Interviewer: A lone phenylalanine sits among the aspartates and glutamates of this binding site. The target is a bacterial carrier domain-containing protein: MTEQEIRQILLDALENLFEIDVSQVSGSTHLYEDLEIDSIDAIDLIDHIKRQTGHKLQAEDFRAVRTIDDVVAAVLNKAEQV

The starting binder is an antibody Fv: VH: QVQLQESGPGLVKPSETLSLTCTVSGFPVEYGRLHWVRQAPGKGLEWLGVIIGIRGSVYNTPFTSRLTISVDTSKNQFSLKLSSVTAADTAVYYCARGVRKYIKHWGQGTLVTVSS VL: EIVLTQSPDFQSVTPKEKVTITCRASQSVGKYLHWYQQKPDQSPKLLIKHASTLMSGIPSRFSGSGSGTDFTLTINSLEAEDAATYYCQQSESLPYTFGQGTKLEIK

Modelled complex:
Amino acid sequence: MTEQEIRQILLDALENLFEIDVSQVSGSTHLYEDLEIDSIDAIDLIDHIKRQTGHKLQAEDFRAVRTIDDVVAAVLNKAEQV
Amino acid sequence: QVQLQESGPGLVKPSETLSLTCTVSGFPVEYGRLHWVRQAPGKGLEWLGVIIGIRGSVYNTPFTSRLTISVDTSKNQFSLKLSSVTAADTAVYYCARGVRKYIKHWGQGTLVTVSS
Amino acid sequence: EIVLTQSPDFQSVTPKEKVTITCRASQSVGKYLHWYQQKPDQSPKLLIKHASTLMSGIPSRFSGSGSGTDFTLTINSLEAEDAATYYCQQSESLPYTFGQGTKLEIK
Repeated sequence: MTEQEIRQILLDALENLFEIDVSQVSGSTHLYEDLEIDSIDAIDLIDHIKRQTGHKLQAEDFRAVRTIDDVVAAVLNKAEQV
Repeated sequence: QVQLQESGPGLVKPSETLSLTCTVSGFPVEYGRLHWVRQAPGKGLEWLGVIIGIRGSVYNTPFTSRLTISVDTSKNQFSLKLSSVTAADTAVYYCARGVRKYIKHWGQGTLVTVSS
Repeated sequence: EIVLTQSPDFQSVTPKEKVTITCRASQSVGKYLHWYQQKPDQSPKLLIKHASTLMSGIPSRFSGSGSGTDFTLTINSLEAEDAATYYCQQSESLPYTFGQGTKLEIK
């Protein structure tokens, strides 16, 4: 699974689950501060990405995540541990 | 576009269980923050509780012993059961969908009257 | 539980006037305070999310301000169609709570 595929899954989730205008979202966008999501939203996001990618993602995999690029990198890193 | 519609009996006898269903279109219920809110005639809005997809429910404190909110993903519905009702439970009941931390999409509401 | 107290409970107003409704929280809710309009026999309608963010399709005469415990909804030039009951609601913590409502009527 490519970085671009993971990024598209994340952007689709932000739009479809949270009604975020993804046209203003970049790799440097901050997840909590810029997108106004909370810990419950983060759990929904992780769960959605887990279902779409088939990877066993956990909240611990996202503990240091702050930006969209960080989320993509965390997912990509988990995919490479197969 | 997200739409919600309440359905269920408009009349419930005292001591029985009030049961309502909310049919959701335009959004899968397993990913939602799905609320029930009620309004007694001439009174303000009262938040009853939320179900967070299939992960669990949180109820307002006065209702923790009587209220159950559940989801049916196959029908894309969520429901309310309120046991041991009295006349004080007469209200318009709204189902609603939260977007992140705010409630945006509301059903039209359904009046439930508790009377013998 | 966070109690929200609105002021006033009721106000009779003249069209074109500026109307101010306040909402005071019993403890800080940060910016997680939202404003709803409810007309007779209708569902609540979200006007403003996160204290000050106007929802799409809501007239610009509506504005919100505040953070923490003290919040204000302002209608800069009241129109007849703005006669309704207005509620604040907090989502900082569960259970979510609503203010008691402020009813605006036209004189």

How should we read its mutants?

Designer: As predictions. The structures, and every verdict on whether binding rises, falls or holds, are computed rather than measured. H: and L: mark the binder's heavy and light chains, numbered sequentially rather than by an antibody scheme, and residues without a prefix are the target's. Each mutant is compared with the reference, the best design so far, and an edit is carried forward only if it improves on it.

Interviewer: Take H:F27T, in CDR-H1, where the phenylalanine only grazes N16 and L17. What happens?

Designer: Predicted affinity is about the same. Threonine keeps a faint contact with N16 alone, so the ring seems to contribute little.

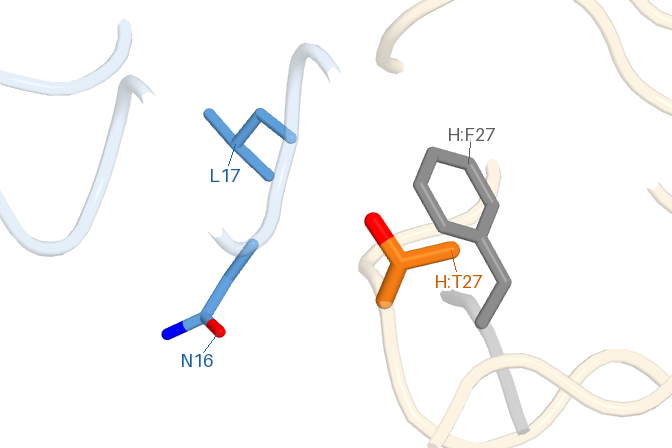
H:F27T beside N16 and L17, with the old side chain in gray, the new one in orange and target residues in blue. Here and below, any dashes link polar atoms that lie close in one sampled model; some don't hold up in repeat predictions, and the text doesn't count them.

Interviewer: L:Y32N replaces a CDR-L1 tyrosine that has no lasting contact with the target. How does it fare?

Designer: There is no real change in predicted affinity. Asparagine makes no stable contact either, which suggests that the position lies outside the working interface.

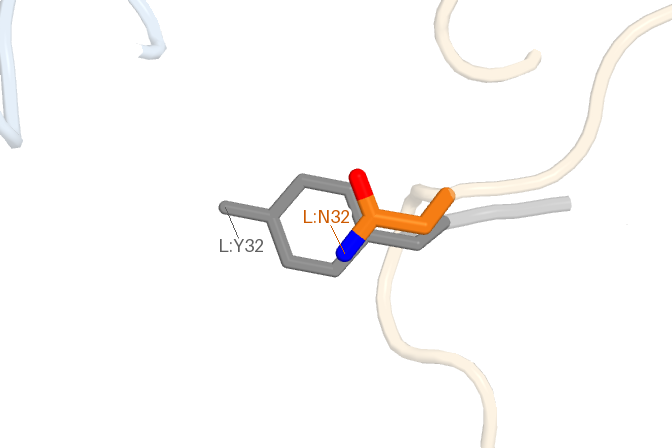
L:Y32N, with no target residue near enough to draw.

Interviewer: In CDR-H2, H:R55 forms salt bridges with D44 and D47. What about H:R55Y?

Designer: Predicted affinity stays roughly level. Tyrosine loses both bridges and finds no firm partner, so they seem dispensable here. Charge pairs near solvent often give little net gain, since water already serves both partners well.

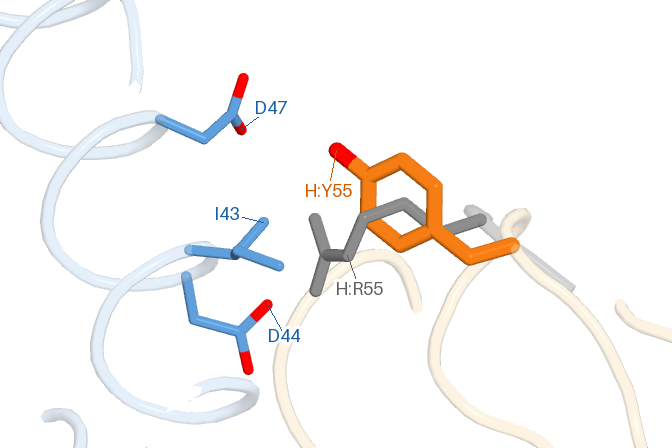
H:R55Y with I43, D44 and D47.

Interviewer: H:V99, in CDR-H3, rests against F18 and E19. What does H:V99W do?

Designer: It lowers predicted affinity. The mutant cannot be placed reliably on the target, so its contacts are unknown. The indole may be too bulky for the space that valine fills.

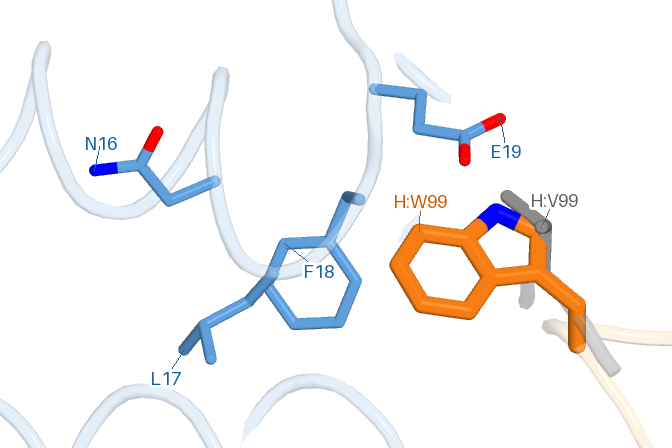
H:V99W with N16, L17, F18 and E19.

Interviewer: Its neighbour H:R100 hydrogen-bonds to the backbone of F18 and L35 and lies against F18, I37 and D41. How does H:R100G compare?

Designer: Predicted affinity is lower, and no trustworthy binding arrangement emerges. Glycine removes both the hydrogen-bonding tip and the long stem that packs, and it may loosen the loop as well.

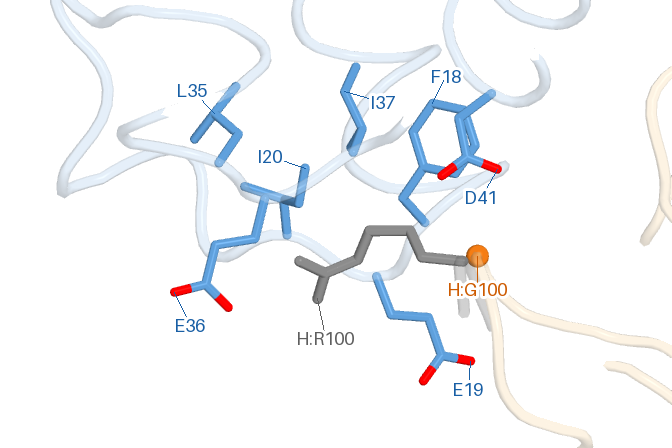
H:R100G with target residues including F18, L35, I37 and D41.

Interviewer: H:V99G removes the side chain that meets F18 and E19. What follows?

Designer: This mutant also has lower predicted affinity, and its position on the target is uncertain. With tryptophan and glycine both behind valine, the spot appears to suit a compact hydrophobic side chain.

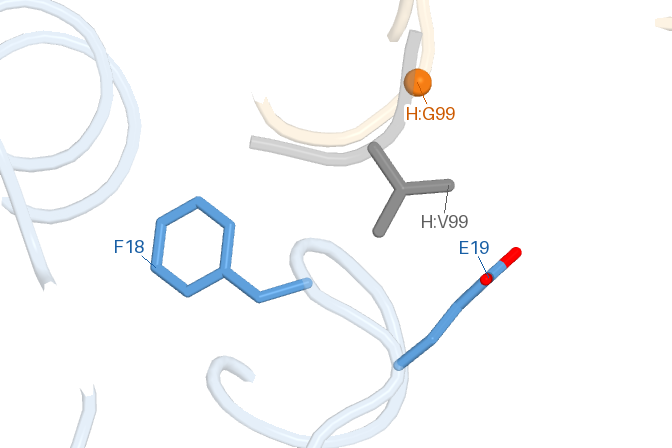
H:V99G beside F18 and E19.

Interviewer: In CDR-H1, H:R33 makes salt bridges with D38 and D41 and touches I40. What comes of H:R33K?

Designer: Predicted affinity is far higher, and this mutant becomes the reference. Lysine has the same salt bridges and the same I40 contact, so the contacts alone do not explain the gain. Its small ammonium group may fit between the aspartates more comfortably than arginine's broad guanidinium.

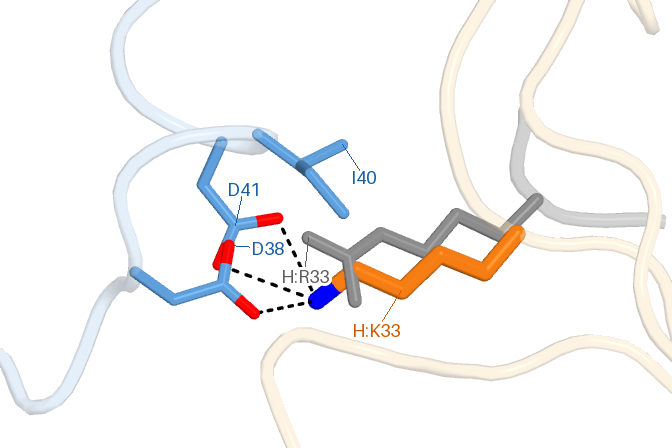
H:R33K with D38, I40 and D41.

Interviewer: In that reference, H:F27 leans on L17. What about H:F27G?

Designer: It leaves predicted affinity about where it is. The L17 contact goes, and H:R97 loses its hydrogen bond to the L17 backbone and its salt bridge with E19. As with threonine, this part of the interface looks tolerant, though it is unclear why those losses cost so little.

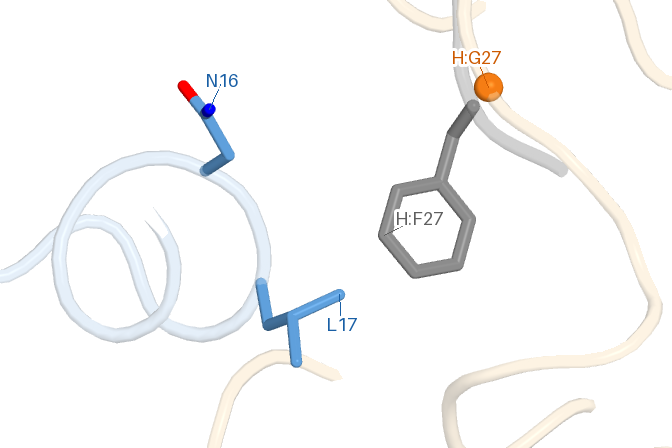
H:F27G beside N16 and L17.

Interviewer: L:H50, in CDR-L2, touches E36 and hydrogen-bonds to it. How does L:H50Y do?

Designer: The two designs are comparable in predicted affinity. Tyrosine still lies against E36 without the hydrogen bond, while H:Y31 gains a contact with D47. The bond may be worth little, or the changes may offset each other.

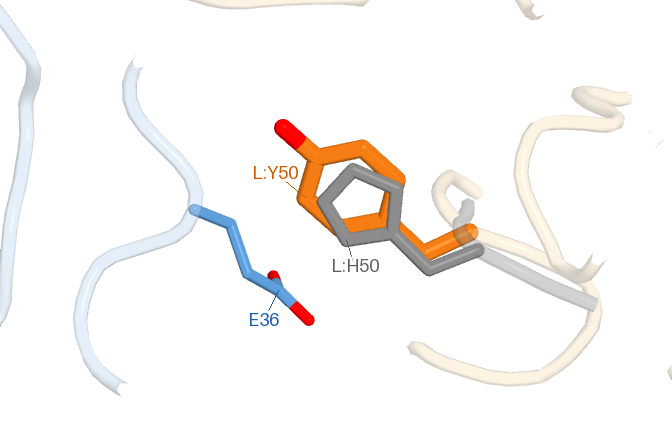
L:H50Y next to E36.

Interviewer: H:G32, in CDR-H1, hydrogen-bonds to D44 through its backbone. What is the effect of H:G32N?

Designer: Lower predicted affinity. Asparagine holds no stable target contact, H:Y31 comes away from D44, and H:R97 loses its bond to the L17 backbone. New packing appears, with H:F27 on N16, H:Y31 on R51 and H:R55 on D44, but apparently does not compensate. Glycine probably permits a loop shape that presents the backbone to D44.

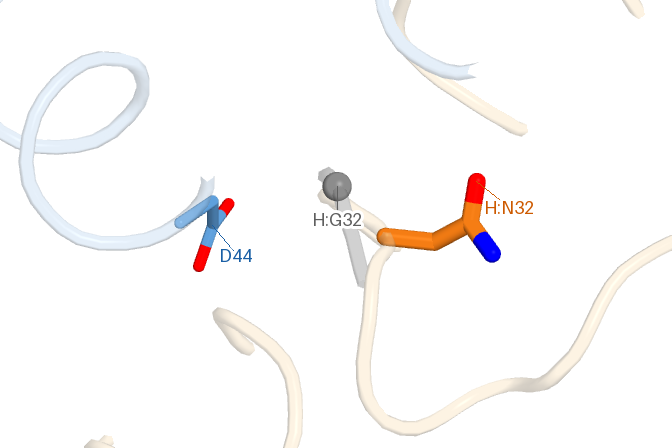
H:G32N next to D44.

Interviewer: H:R100 now lies against F18, I20 and I37, still bonded to the backbone of F18 and L35. And H:R100V?

Designer: Predicted affinity comes out lower. Valine keeps touching F18 and I37 but loses I20 and the hydrogen bonds, and H:R55 slips off I43. A short hydrophobic side chain seems to do only part of arginine's job.

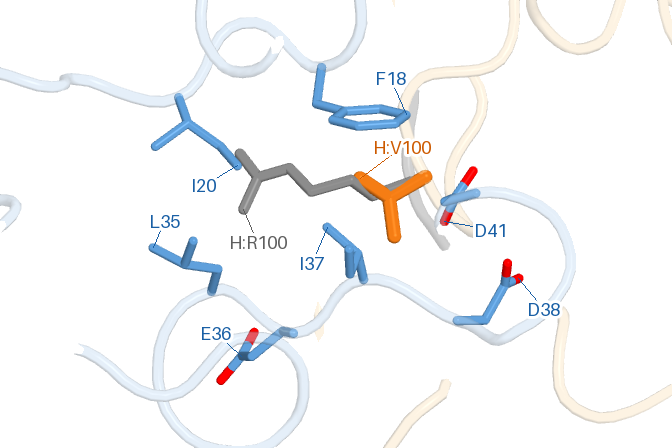
H:R100V with target residues including F18, I20, L35 and I37.

Interviewer: H:I52, in CDR-H2, sits against I40. Where does H:I52Y land?

Designer: Its predicted affinity is higher, so the edit joins H:R33K in the reference. Tyrosine contacts the same I40 and gains no new partner. Its flat ring may cover that hydrophobic helix residue more fully, although the contacts do not establish this.

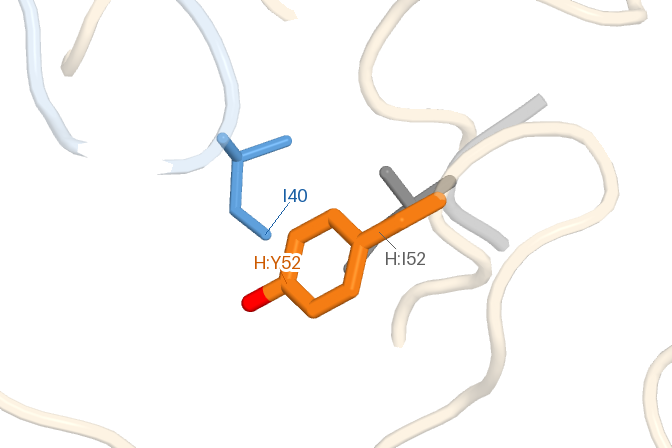
H:I52Y next to I40.

Interviewer: Here H:R55 touches I43 and forms a salt bridge with D44. What does H:R55W give?

Designer: A lower predicted affinity. Tryptophan retains I43 and loses the bridge. Since tyrosine gives up the charge without penalty in the starting design, charge alone is an incomplete explanation. The larger ring may fit poorly, or the bridge may matter more in this reference.

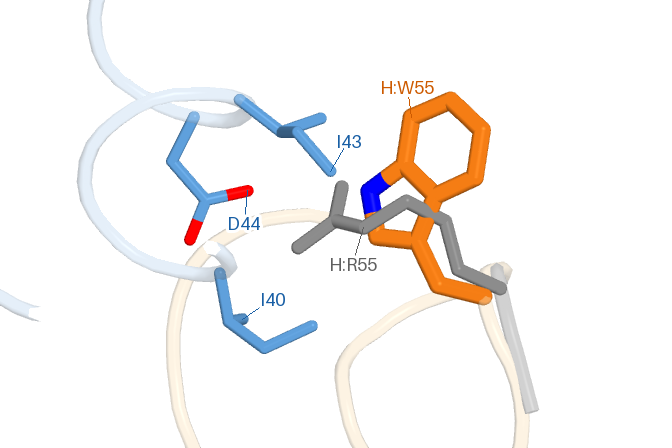
H:R55W with I40, I43 and D44.

Interviewer: H:K33Y replaces the lysine that pairs with D38 and D41 and touches I40. What is the result?

Designer: Predicted affinity is far lower, and the modelled complex is too uncertain to read contacts from. A bulky neutral ring cannot form those salt bridges and probably leaves the aspartates without a countercharge.

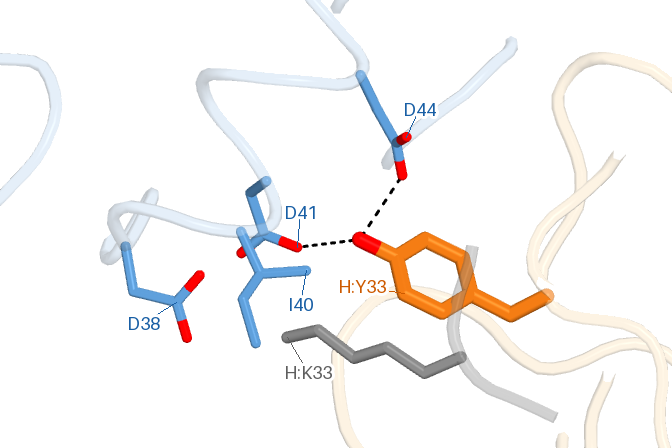
H:K33Y with D38, I40, D41 and D44.

Interviewer: H:K104Y makes the same substitution in CDR-H3, where the lysine has a salt bridge with E19. How does that compare?

Designer: Predicted affinity is essentially unchanged. Tyrosine merely brushes E19. That glutamate also pairs with H:R97, which may make the lysine redundant.

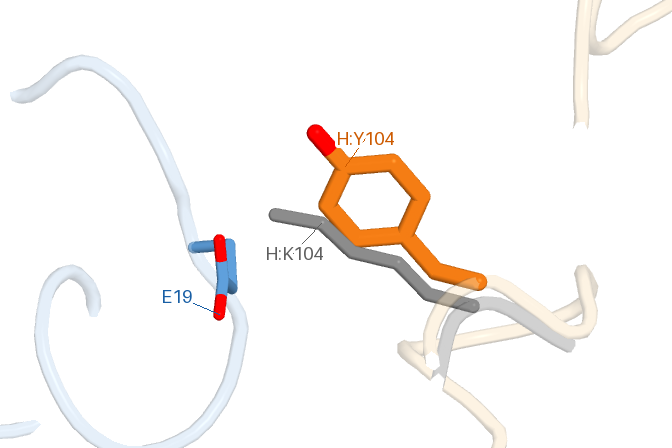
H:K104Y next to E19.

Interviewer: What about H:R100F, replacing the arginine that contacts F18, I20 and I37 and bonds to the target's backbone?

Designer: This one is far lower in predicted affinity. The ring lies against F18, I20, E36 and I37, but the hydrogen bonds to F18 and L35 are gone, and H:V99 loses E19. Together with glycine and valine, it suggests that packing cannot replace arginine's hydrogen-bond donors. A rigid ring may also displace its neighbours.

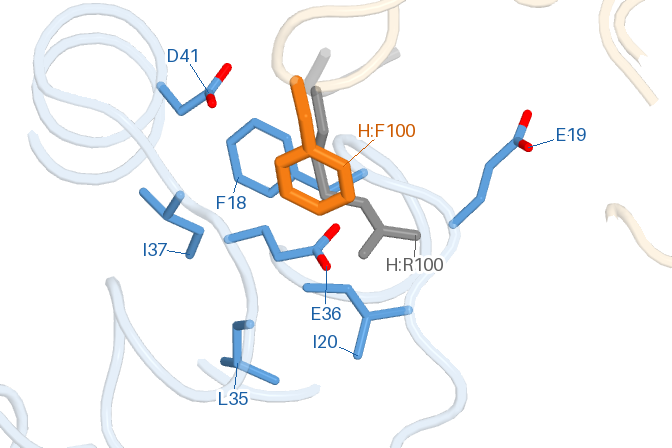
H:R100F with target residues including F18, I20, L35, E36 and I37.

Interviewer: H:Y102, in CDR-H3, makes only glancing contact with F18 and E19. What happens with H:Y102G?

Designer: Predicted affinity holds about steady. Glycine has no persistent contact with the target, so the ring seems to add little despite being near F18.

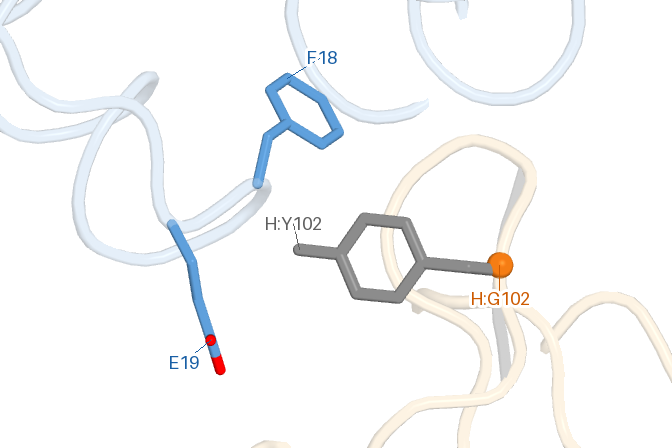
H:Y102G beside F18 and E19.

Interviewer: H:L34, in CDR-H1, has no stable contact with the target. What does H:L34W do?

Designer: Predicted affinity is higher, and the edit enters the reference. Tryptophan does not engage the target either, but H:Y31 gains a hydrogen bond to D47. The effect is probably indirect, with the larger side chain packing inside the antibody and adjusting the loop.

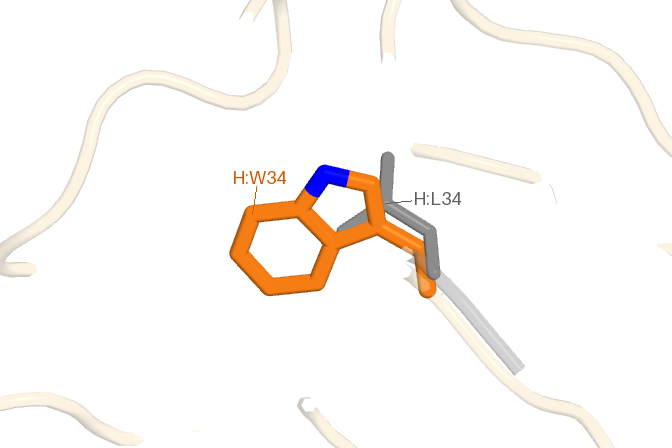
H:L34W, with no target residue close enough to appear.

Interviewer: Which design ranks highest overall?

Designer: The one carrying H:R33K/H:L34W/H:I52Y, with far higher predicted affinity than the start and a confidently modelled interface. Its sequence is: VH: QVQLQESGPGLVKPSETLSLTCTVSGFPVEYGKWHWVRQAPGKGLEWLGVIYGIRGSVYNTPFTSRLTISVDTSKNQFSLKLSSVTAADTAVYYCARGVRKYIKHWGQGTLVTVSS VL: EIVLTQSPDFQSVTPKEKVTITCRASQSVGKYLHWYQQKPDQSPKLLIKHASTLMSGIPSRFSGSGSGTDFTLTINSLEAEDAATYYCQQSESLPYTFGQGTKLEIK

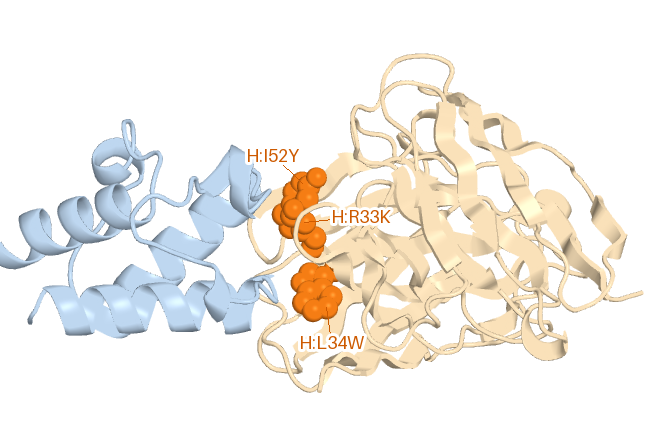
The whole final complex, with the target in pale blue, the binder in pale orange and the side chains of H:R33K/H:L34W/H:I52Y as orange spheres.

Interviewer: So what does this target want from a binder?

Designer: The predictions favor precisely placed positive side chains, with hydrophobic packing around F18 and I40. Lysine at H:33 suits D38 and D41 much better than arginine does. Arginine at H:100 both packs against F18, I20 and I37 and bonds to the target's backbone. Around these, they favor a compact valine at H:99, tyrosine at H:52 over I40, glycine at H:32 for the backbone bond to D44, and tryptophan at H:34, probably as loop support.

The single edits at H:27, H:102, H:104, L:32 and L:50 make little difference, so not every modelled salt bridge or hydrogen bond is essential. The changes to avoid are tyrosine at H:33, glycine or hydrophobic replacements at H:100, either extreme of size at H:99, asparagine at H:32 and tryptophan at H:55.